Side-chain replacements in a minibinder against a VRR-NUC domain-containing protein

A binder at this site had to cover exposed hydrophobic side chains on a pair of helices while accommodating the charged residues around them. The target was a VRR-NUC domain-containing protein from Candidatus Scalindua sp., and the binder was a helical chain of 66 residues. Every structure and binding outcome described here was computed rather than measured.

Target sequence: MKVEKNKLILSEAEIQHQIMEYLALIPKVVPKFWRQNTGAMKIEDRFIKFGETGTSDILGYMNDGKILAIEVKRPGENPTPEQLKFLRGIHKANGIAIIARRIEDVNMRLKMAGYLK

Starting binder sequence: NKISKAVEVLKKYGFSPTVATFALKEGIKNESLKEAVEEFVEALSKSMDPKTRKELYKELIKIVEE

Modelled complex:
Amino acid sequence: MKVEKNKLILSEAEIQHQIMEYLALIPKVVPKFWRQNTGAMKIEDRFIKFGETGTSDILGYMNDGKILAIEVKRPGENPTPEQLKFLRGIHKANGIAIIARRIEDVNMRLKMAGYLK
Amino acid sequence: NKISKAVEVLKKYGFSPTVATFALKEGIKNESLKEAVEEFVEALSKSMDPKTRKELYKELIKIVEE
Repeated sequence: MKVEKNKLILSEAEIQHQIMEYLALIPKVVPKFWRQNTGAMKIEDRFIKFGETGTSDILGYMNDGKILAIEVKRPGENPTPEQLKFLRGIHKANGIAIIARRIEDVNMRLKMAGYLK
Repeated sequence: NKISKAVEVLKKYGFSPTVATFALKEGIKNESLKEAVEEFVEALSKSMDPKTRKELYKELIKIVEE
């Protein structure tokens, strides 16, 4: 990808937005999805953490009730150990855990799991 | 071609060219372009206001029928 001249180089946020756009086009397969917020803030003399460390960027559920978790990365980048731990937990609970660097990754994974033809 | 024209319309309505192209090409693997456009627009029923969705449909079907 980066070796081709004049190609757009997408940020992680842009890739995430494209995946969100794609999910919006398959509501019969993924009825609900949302961007998950994680982080910390300082309130007085304490840090307040919201969301769990490693939680995937996009969460939702499939039309059969299984949880969907999508961790978004740029090409050549990998999930952190905490992000992998979260995804493995989703997989062990019979959820759909995806690492996606492009919308095709999501489509292919859903086809392999039998949700798309 | 018709897919390229449809993607230009979808771009006007805020879709990225990458997503629009992918969705239309996936749709026509098992159905006509008309059916793919109809499914694309139906998928937006909960995320796009009815007036805008109707206008988008009219523009897309015009291309299909050229």

In the starting model, the binder's second helix lay against the target helices. Binder Thr18 met target Gln18, Val19 met Gln18, Glu21, Tyr22 and Ile103, and Phe22 met Tyr22, Ile103, Glu104 and Asn107. Binder Glu26 and Lys29 sat near target Lys111, and binder Ser16, in a loop, hydrogen-bonded to target Glu21. The third helix brought Phe40, Ala43 and Leu44 against target Leu25. Each mutant was built from, and compared with, the working design, meaning the best sequence up to that point. All replacements were in the binder.

The first mutant combined p.Glu26Asn in the second helix with p.Glu42Gln in the third. Glu26 had formed a salt bridge with target Lys111, while Glu42 had no consistent target contact. Predicted binding was much weaker, and no reliable pose emerged. Losing the charge opposite Lys111 was a plausible cause, although the replacements were not separated.

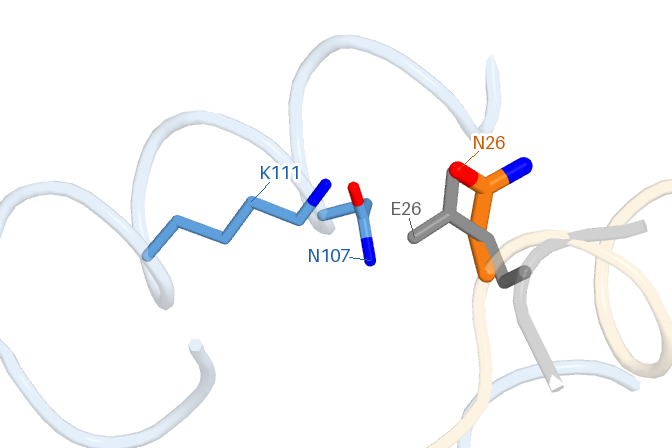
The p.Glu26Asn replacement near target Asn107 and Lys111, with the old side chain in gray, the new one in orange and target residues in blue. The close-ups each come from a single predicted structure, whose polar contacts are dashed; some don't hold up in repeat predictions, and the text doesn't count them.

In p.Ala43Asn, the residue replaced was a third-helix alanine resting on target Leu25 and Pro27. This was predicted to strengthen binding, and the mutant became the working design. Asn43 kept that packing and added a hydrogen bond to the backbone of Leu25. Its amide probably helped by reaching a polar main-chain group that a methyl group could not engage.

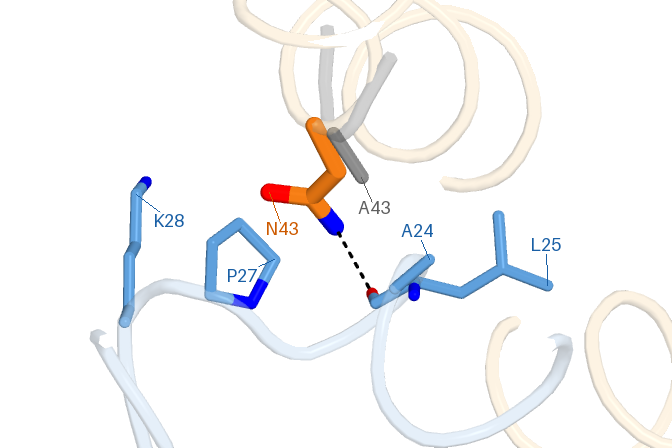
The p.Ala43Asn replacement with target Ala24, Leu25, Pro27 and Lys28.

Binder Phe15, a loop residue that only grazed target Leu25, was changed by p.Phe15Leu. Predicted binding weakened, so phenylalanine stayed. Leu15 lay against target Glu21, and binder Lys46 gained a hydrogen bond to the backbone of target Pro31. Leucine may have filled the space beside Leu25 less well than the ring did.

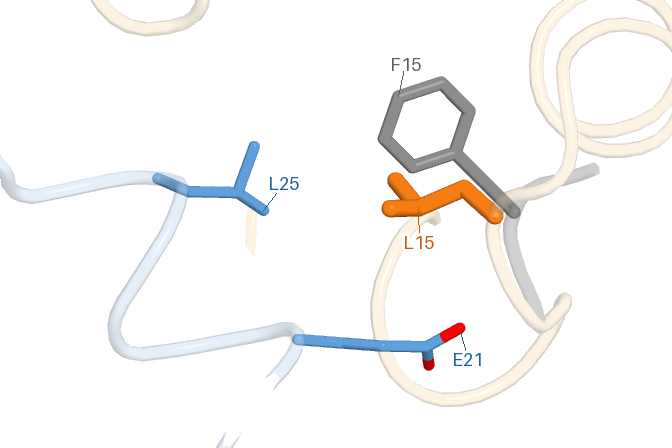
Position 15 in p.Phe15Leu, beside target Glu21 and Leu25.

The next mutant paired p.Leu44Ser in the third helix with p.Asp49Ser in the following loop. Leu44 by then touched target Leu25 only lightly, and Asp49 had no regular partner on the target. Predicted binding was stronger, and both serines entered the working design. Their contacts resembled those of the old residues, while the Ser16 hydrogen bond to target Glu21 and the Thr18 packing on target Gln18 disappeared. These changes did not explain the gain, and neither replacement could be credited alone.

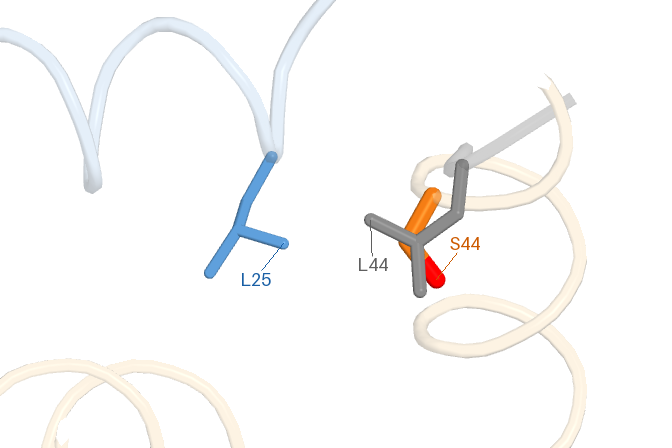
The p.Leu44Ser replacement next to target Leu25.

In this working design, binder Glu42 formed a salt bridge with target Lys28, and p.Glu42Asn removed its charge. Predicted binding was essentially unchanged, and the replacement was not kept. Asn42 made no lasting contact, while binder Thr18 again packed on target Gln18. The ion pair may have contributed little, as is common for those exposed to water.

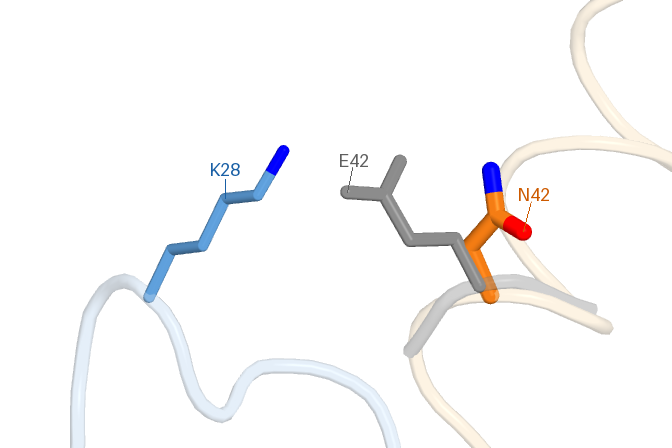
Target Lys28 and the p.Glu42Asn replacement.

With p.Glu26Val, a short hydrophobic side chain replaced the glutamate paired with target Lys111. The change was predicted to weaken binding greatly and was discarded. Val26 merely brushed target Asn107. Together with the earlier asparagine mutant, this suggested that the position needed a negative charge able to reach Lys111, which also had the binder's positive Lys29 nearby.

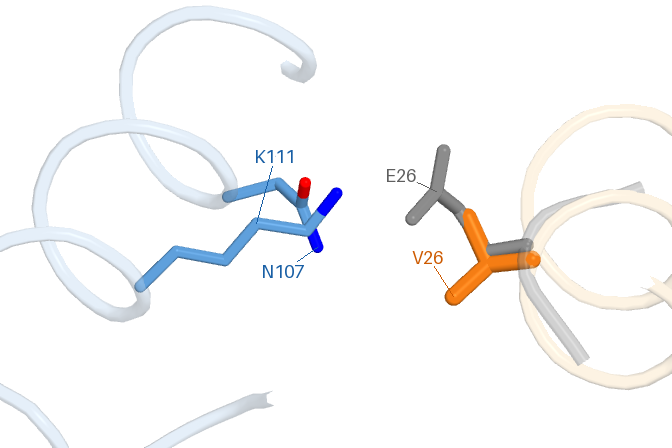
The p.Glu26Val replacement with target Asn107 and Lys111.

The replacement p.Ala23Leu enlarged a second-helix residue that had scarcely reached target Leu25. Stronger binding was predicted, and Leu23 joined the working design. It packed against target Tyr22 and Leu25, and binder Phe15 now settled on Leu25 as well. The longer side chain probably filled a gap and buried more of this hydrophobic patch.

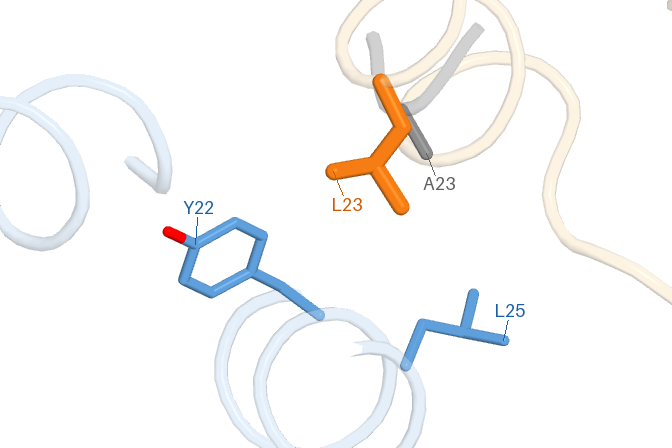
Target Tyr22 and Leu25 beside the p.Ala23Leu replacement.

On this background, p.Phe15Leu was tested again, with Phe15 now packed on target Leu25. Predicted binding was much weaker, and the mutant was dropped. Leu15 contacted target Glu21 and Leu25, and hydrogen bonds appeared from binder Ser16 to Glu21 and from binder Lys46 to the target Pro31 backbone. However, binder Val19 lost its packing on target Tyr22. The added polar contacts apparently could not compensate for a disturbed hydrophobic fit.

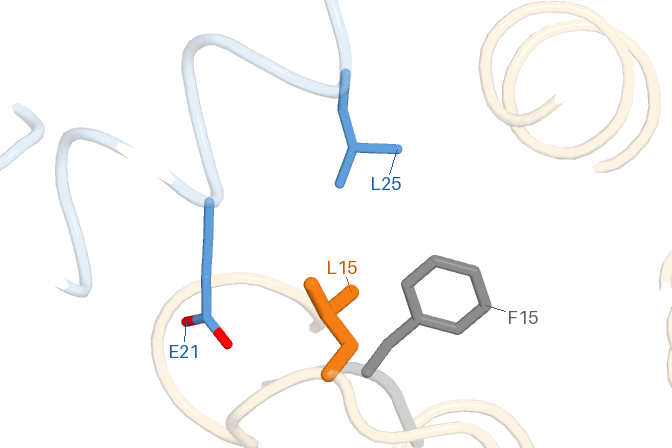
The p.Phe15Leu replacement with target Glu21 and Leu25.

Binder Asn30, in the second helix, had slight contact with the target's terminal Lys117 before p.Asn30Glu. This replacement was predicted to weaken binding sharply and was not retained. Glu30 likewise only skimmed Lys117 and formed no salt bridge. The contacts offered no explanation for the loss.

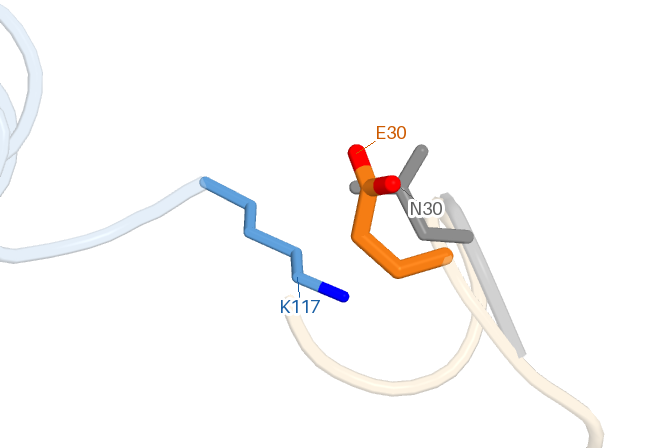
The p.Asn30Glu replacement near target Lys117.

Another mutant joined p.Glu42Asn with p.Ser47Leu in the third helix. Glu42 now only grazed target Lys28, and Ser47 had no persistent contact. Predicted binding stayed about level, and neither replacement was adopted. Asn42 remained in light contact with Lys28, while Leu47 packed on target Ala24 and Leu25. That extra packing brought no evident net benefit, perhaps because it lay at the rim of the patch.

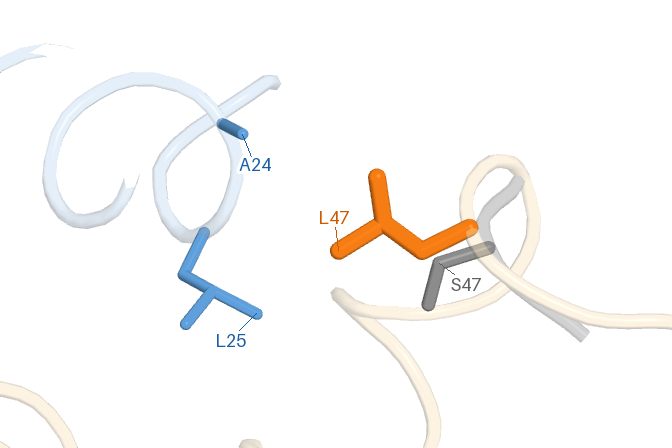
Position 47 in p.Ser47Leu, with target Ala24 and Leu25.

The replacement p.Phe15Tyr added a hydroxyl to the binder ring lying on target Leu25. Much weaker binding was predicted, and Phe15 remained. Tyr15 still packed on Leu25, so the contacts did not reveal the cause. The hydroxyl may have been crowded or left without a hydrogen-bond partner.

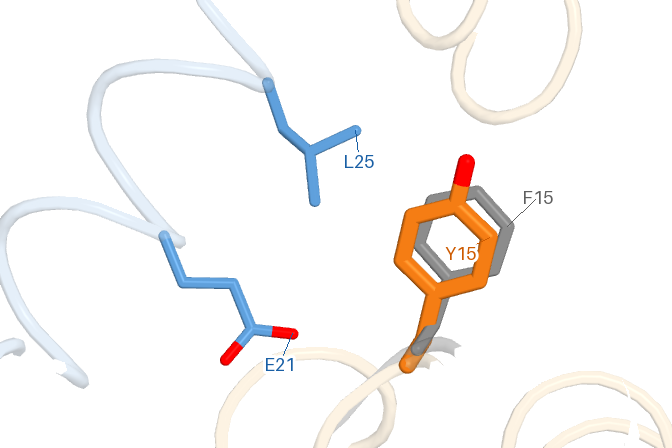
Target Glu21 and Leu25 alongside the p.Phe15Tyr replacement.

Next, p.Ser47Leu was combined with p.Met48Phe in the adjoining loop, where neither original residue touched the target consistently. The pair was predicted to weaken binding substantially and was set aside. Neither new side chain engaged the target, leaving the loss unexplained. Leu47 had been tolerated alongside Asn42, which cast suspicion on Phe48 without isolating it.

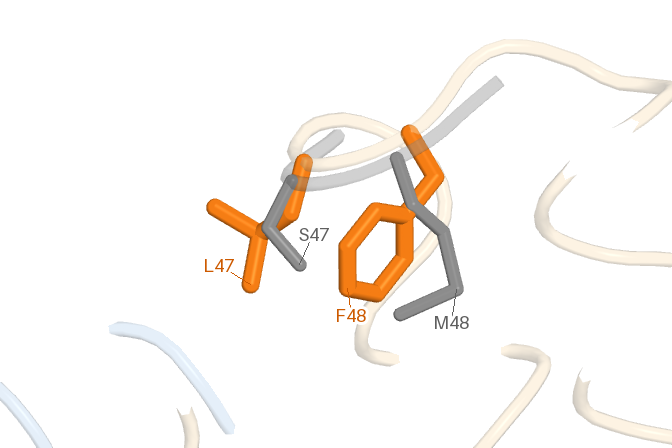
The p.Ser47Leu and p.Met48Phe replacements, with no target residue close enough to be drawn.

The reversion p.Asn43Ala removed the binder amide that hydrogen-bonded to the target Leu25 backbone and packed on Leu25 and Pro27. Predicted binding became much weaker, so Asn43 was kept. Ala43 preserved the packing but not the hydrogen bond, supporting the inference that this bond was the asparagine's main contribution.

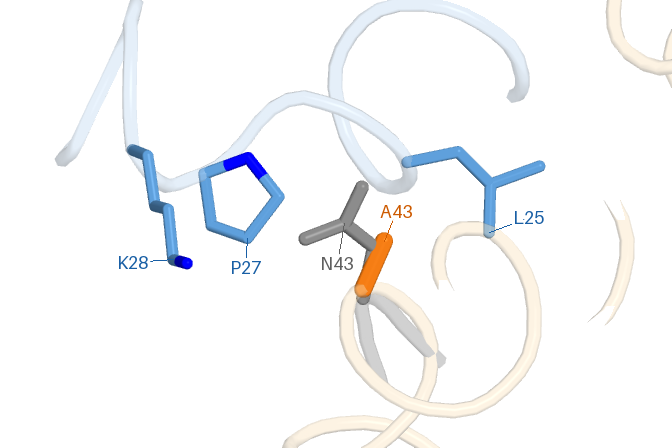
The p.Asn43Ala replacement with target Leu25, Pro27 and Lys28.

A related mutant carried p.Asn43Gly and p.Ser44Ala, altering that same asparagine and the neighboring serine, which lightly touched target Leu25. It too had far weaker predicted binding and was discarded. Gly43 made only glancing contact with target Ala24, Leu25 and Pro27, and Ala44 behaved much like serine. Losing both the hydrogen bond and close packing was the likely cause, though glycine can also destabilize a helix and Ala44 was not tested alone.

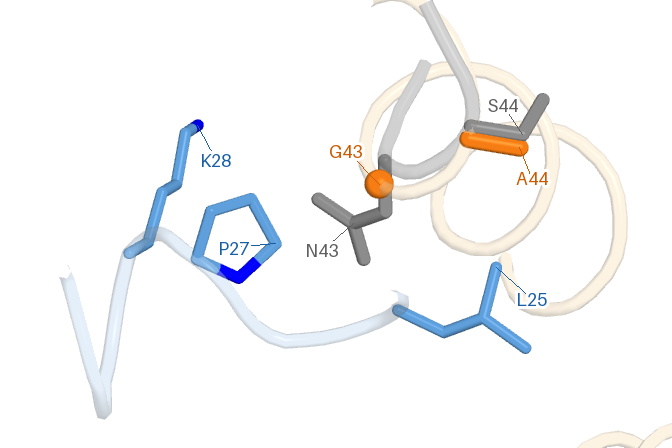
The p.Asn43Gly and p.Ser44Ala replacements near target Leu25, Pro27 and Lys28.

The combination of p.Phe15Leu and p.Asn30Glu changed the ring on target Leu25 and the amide close to target Lys117. Binding was predicted to be much weaker, and the working design stood. No dependable pose was obtained, consistent with each replacement having been unfavorable separately.

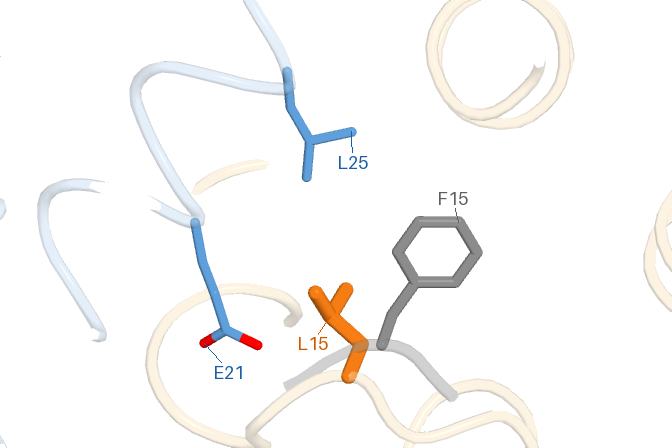
Target Glu21 and Leu25 with the p.Phe15Leu replacement.

In another pairing, p.Tyr13Phe accompanied p.Phe15Leu. Tyr13, in the first helix, had no stable target contact, whereas Phe15 rested on target Leu25. This mutant was predicted to weaken binding markedly and was not carried forward. Its position on the target was uncertain. Leu15 could have accounted for the loss, so the effect of Phe13 remained unknown.

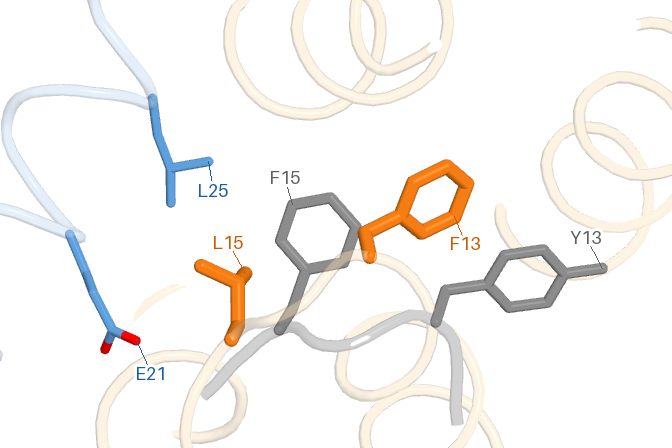
The p.Tyr13Phe and p.Phe15Leu replacements with target Glu21 and Leu25.

The replacement p.Leu23Tyr put an aromatic ring where leucine had packed on target Tyr22 and Leu25. Predicted binding was weaker, and leucine was retained. Tyr23 kept Leu25 but lost Tyr22, and binder Phe15 no longer packed on Leu25, although binder Asn30 gained a hydrogen bond to the target Lys117 backbone. Tyrosine was probably too bulky for a space that alanine had underfilled.

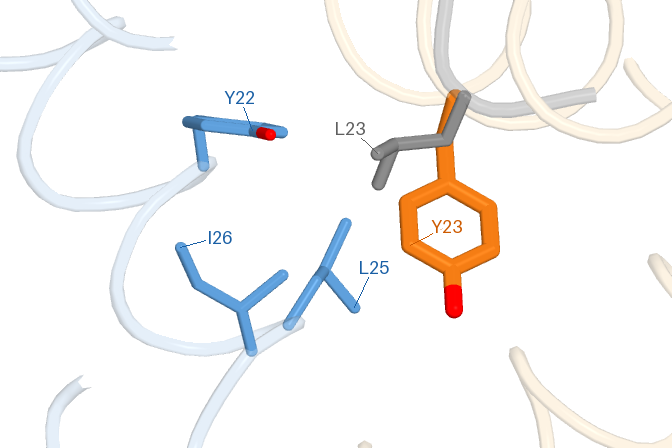
The p.Leu23Tyr replacement with target Tyr22, Leu25 and Ile26.

Binder Phe40, which packed on target Leu25 from the third helix, was shortened by p.Phe40Ala. Predicted binding weakened severely, and the replacement was rejected. The complex could not be modelled with confidence. Removing the ring probably left a cavity beside Leu25 and may also have loosened the binder's own core.

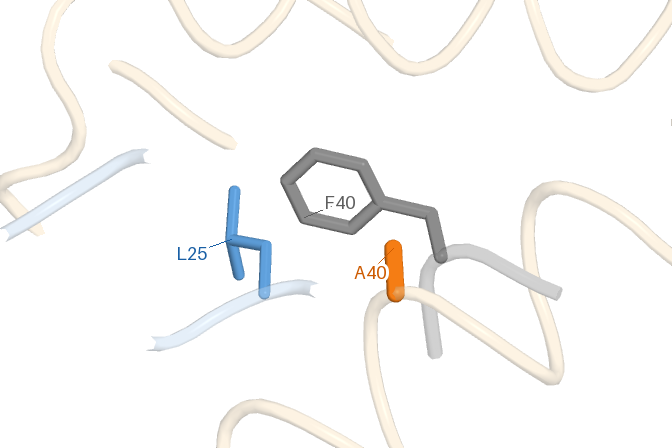
Target Leu25 beside the p.Phe40Ala replacement.

A mutant with p.Asn30Glu and p.Lys34Glu altered the asparagine that brushed target Lys117 and a third-helix lysine with no sustained target contact. Predicted binding was far weaker, and neither change was kept. Glu30 packed against Lys117 without a salt bridge, and Glu34 stayed clear of the target. The contacts did not account for the result, but every mutant containing Glu30 had fared poorly.

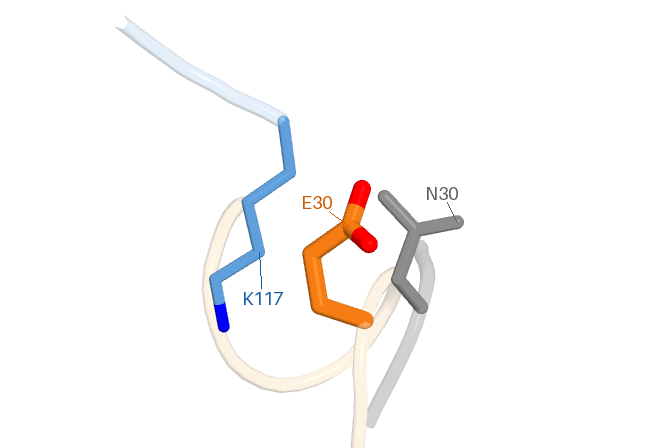
Position 30 in p.Asn30Glu, next to target Lys117.

The best design overall carried p.Ala23Leu, p.Ala43Asn, p.Leu44Ser and p.Asp49Ser. Its interface was modelled with confidence, and its predicted binding was much stronger than that of the starting design.

Final binder sequence: NKISKAVEVLKKYGFSPTVATFLLKEGIKNESLKEAVEEFVENSSKSMSPKTRKELYKELIKIVEE

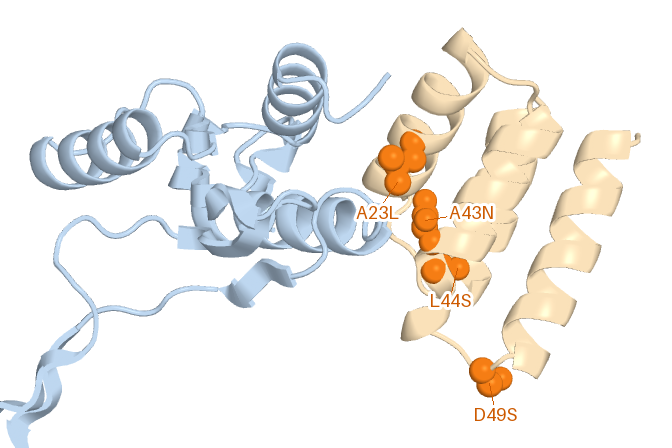
The whole final complex, with the target in pale blue, the binder in pale orange and the side chains that differ from the start as orange spheres.

The predictions favored close hydrophobic coverage of target Leu25 and Tyr22, with phenylalanine at binder positions 15 and 40 and leucine at 23. Binder Val19, on target Glu21 and Tyr22, and Phe22, on target Tyr22, Ile103, Glu104 and Asn107, extended this surface but were never varied. The favored polar anchors were an asparagine at binder position 43, bonded to the target Leu25 backbone, and a glutamate at 26, opposite target Lys111. Serines at 44 and 49 were favored as a pair, while the charge at 42 appeared dispensable. Binder changes to avoid, on these predictions, were leucine or tyrosine at 15, alanine or tyrosine at 23, loss of the charge at 26, glutamate at 30, shortening of 40 or 43, and the combination of Leu47 with Phe48.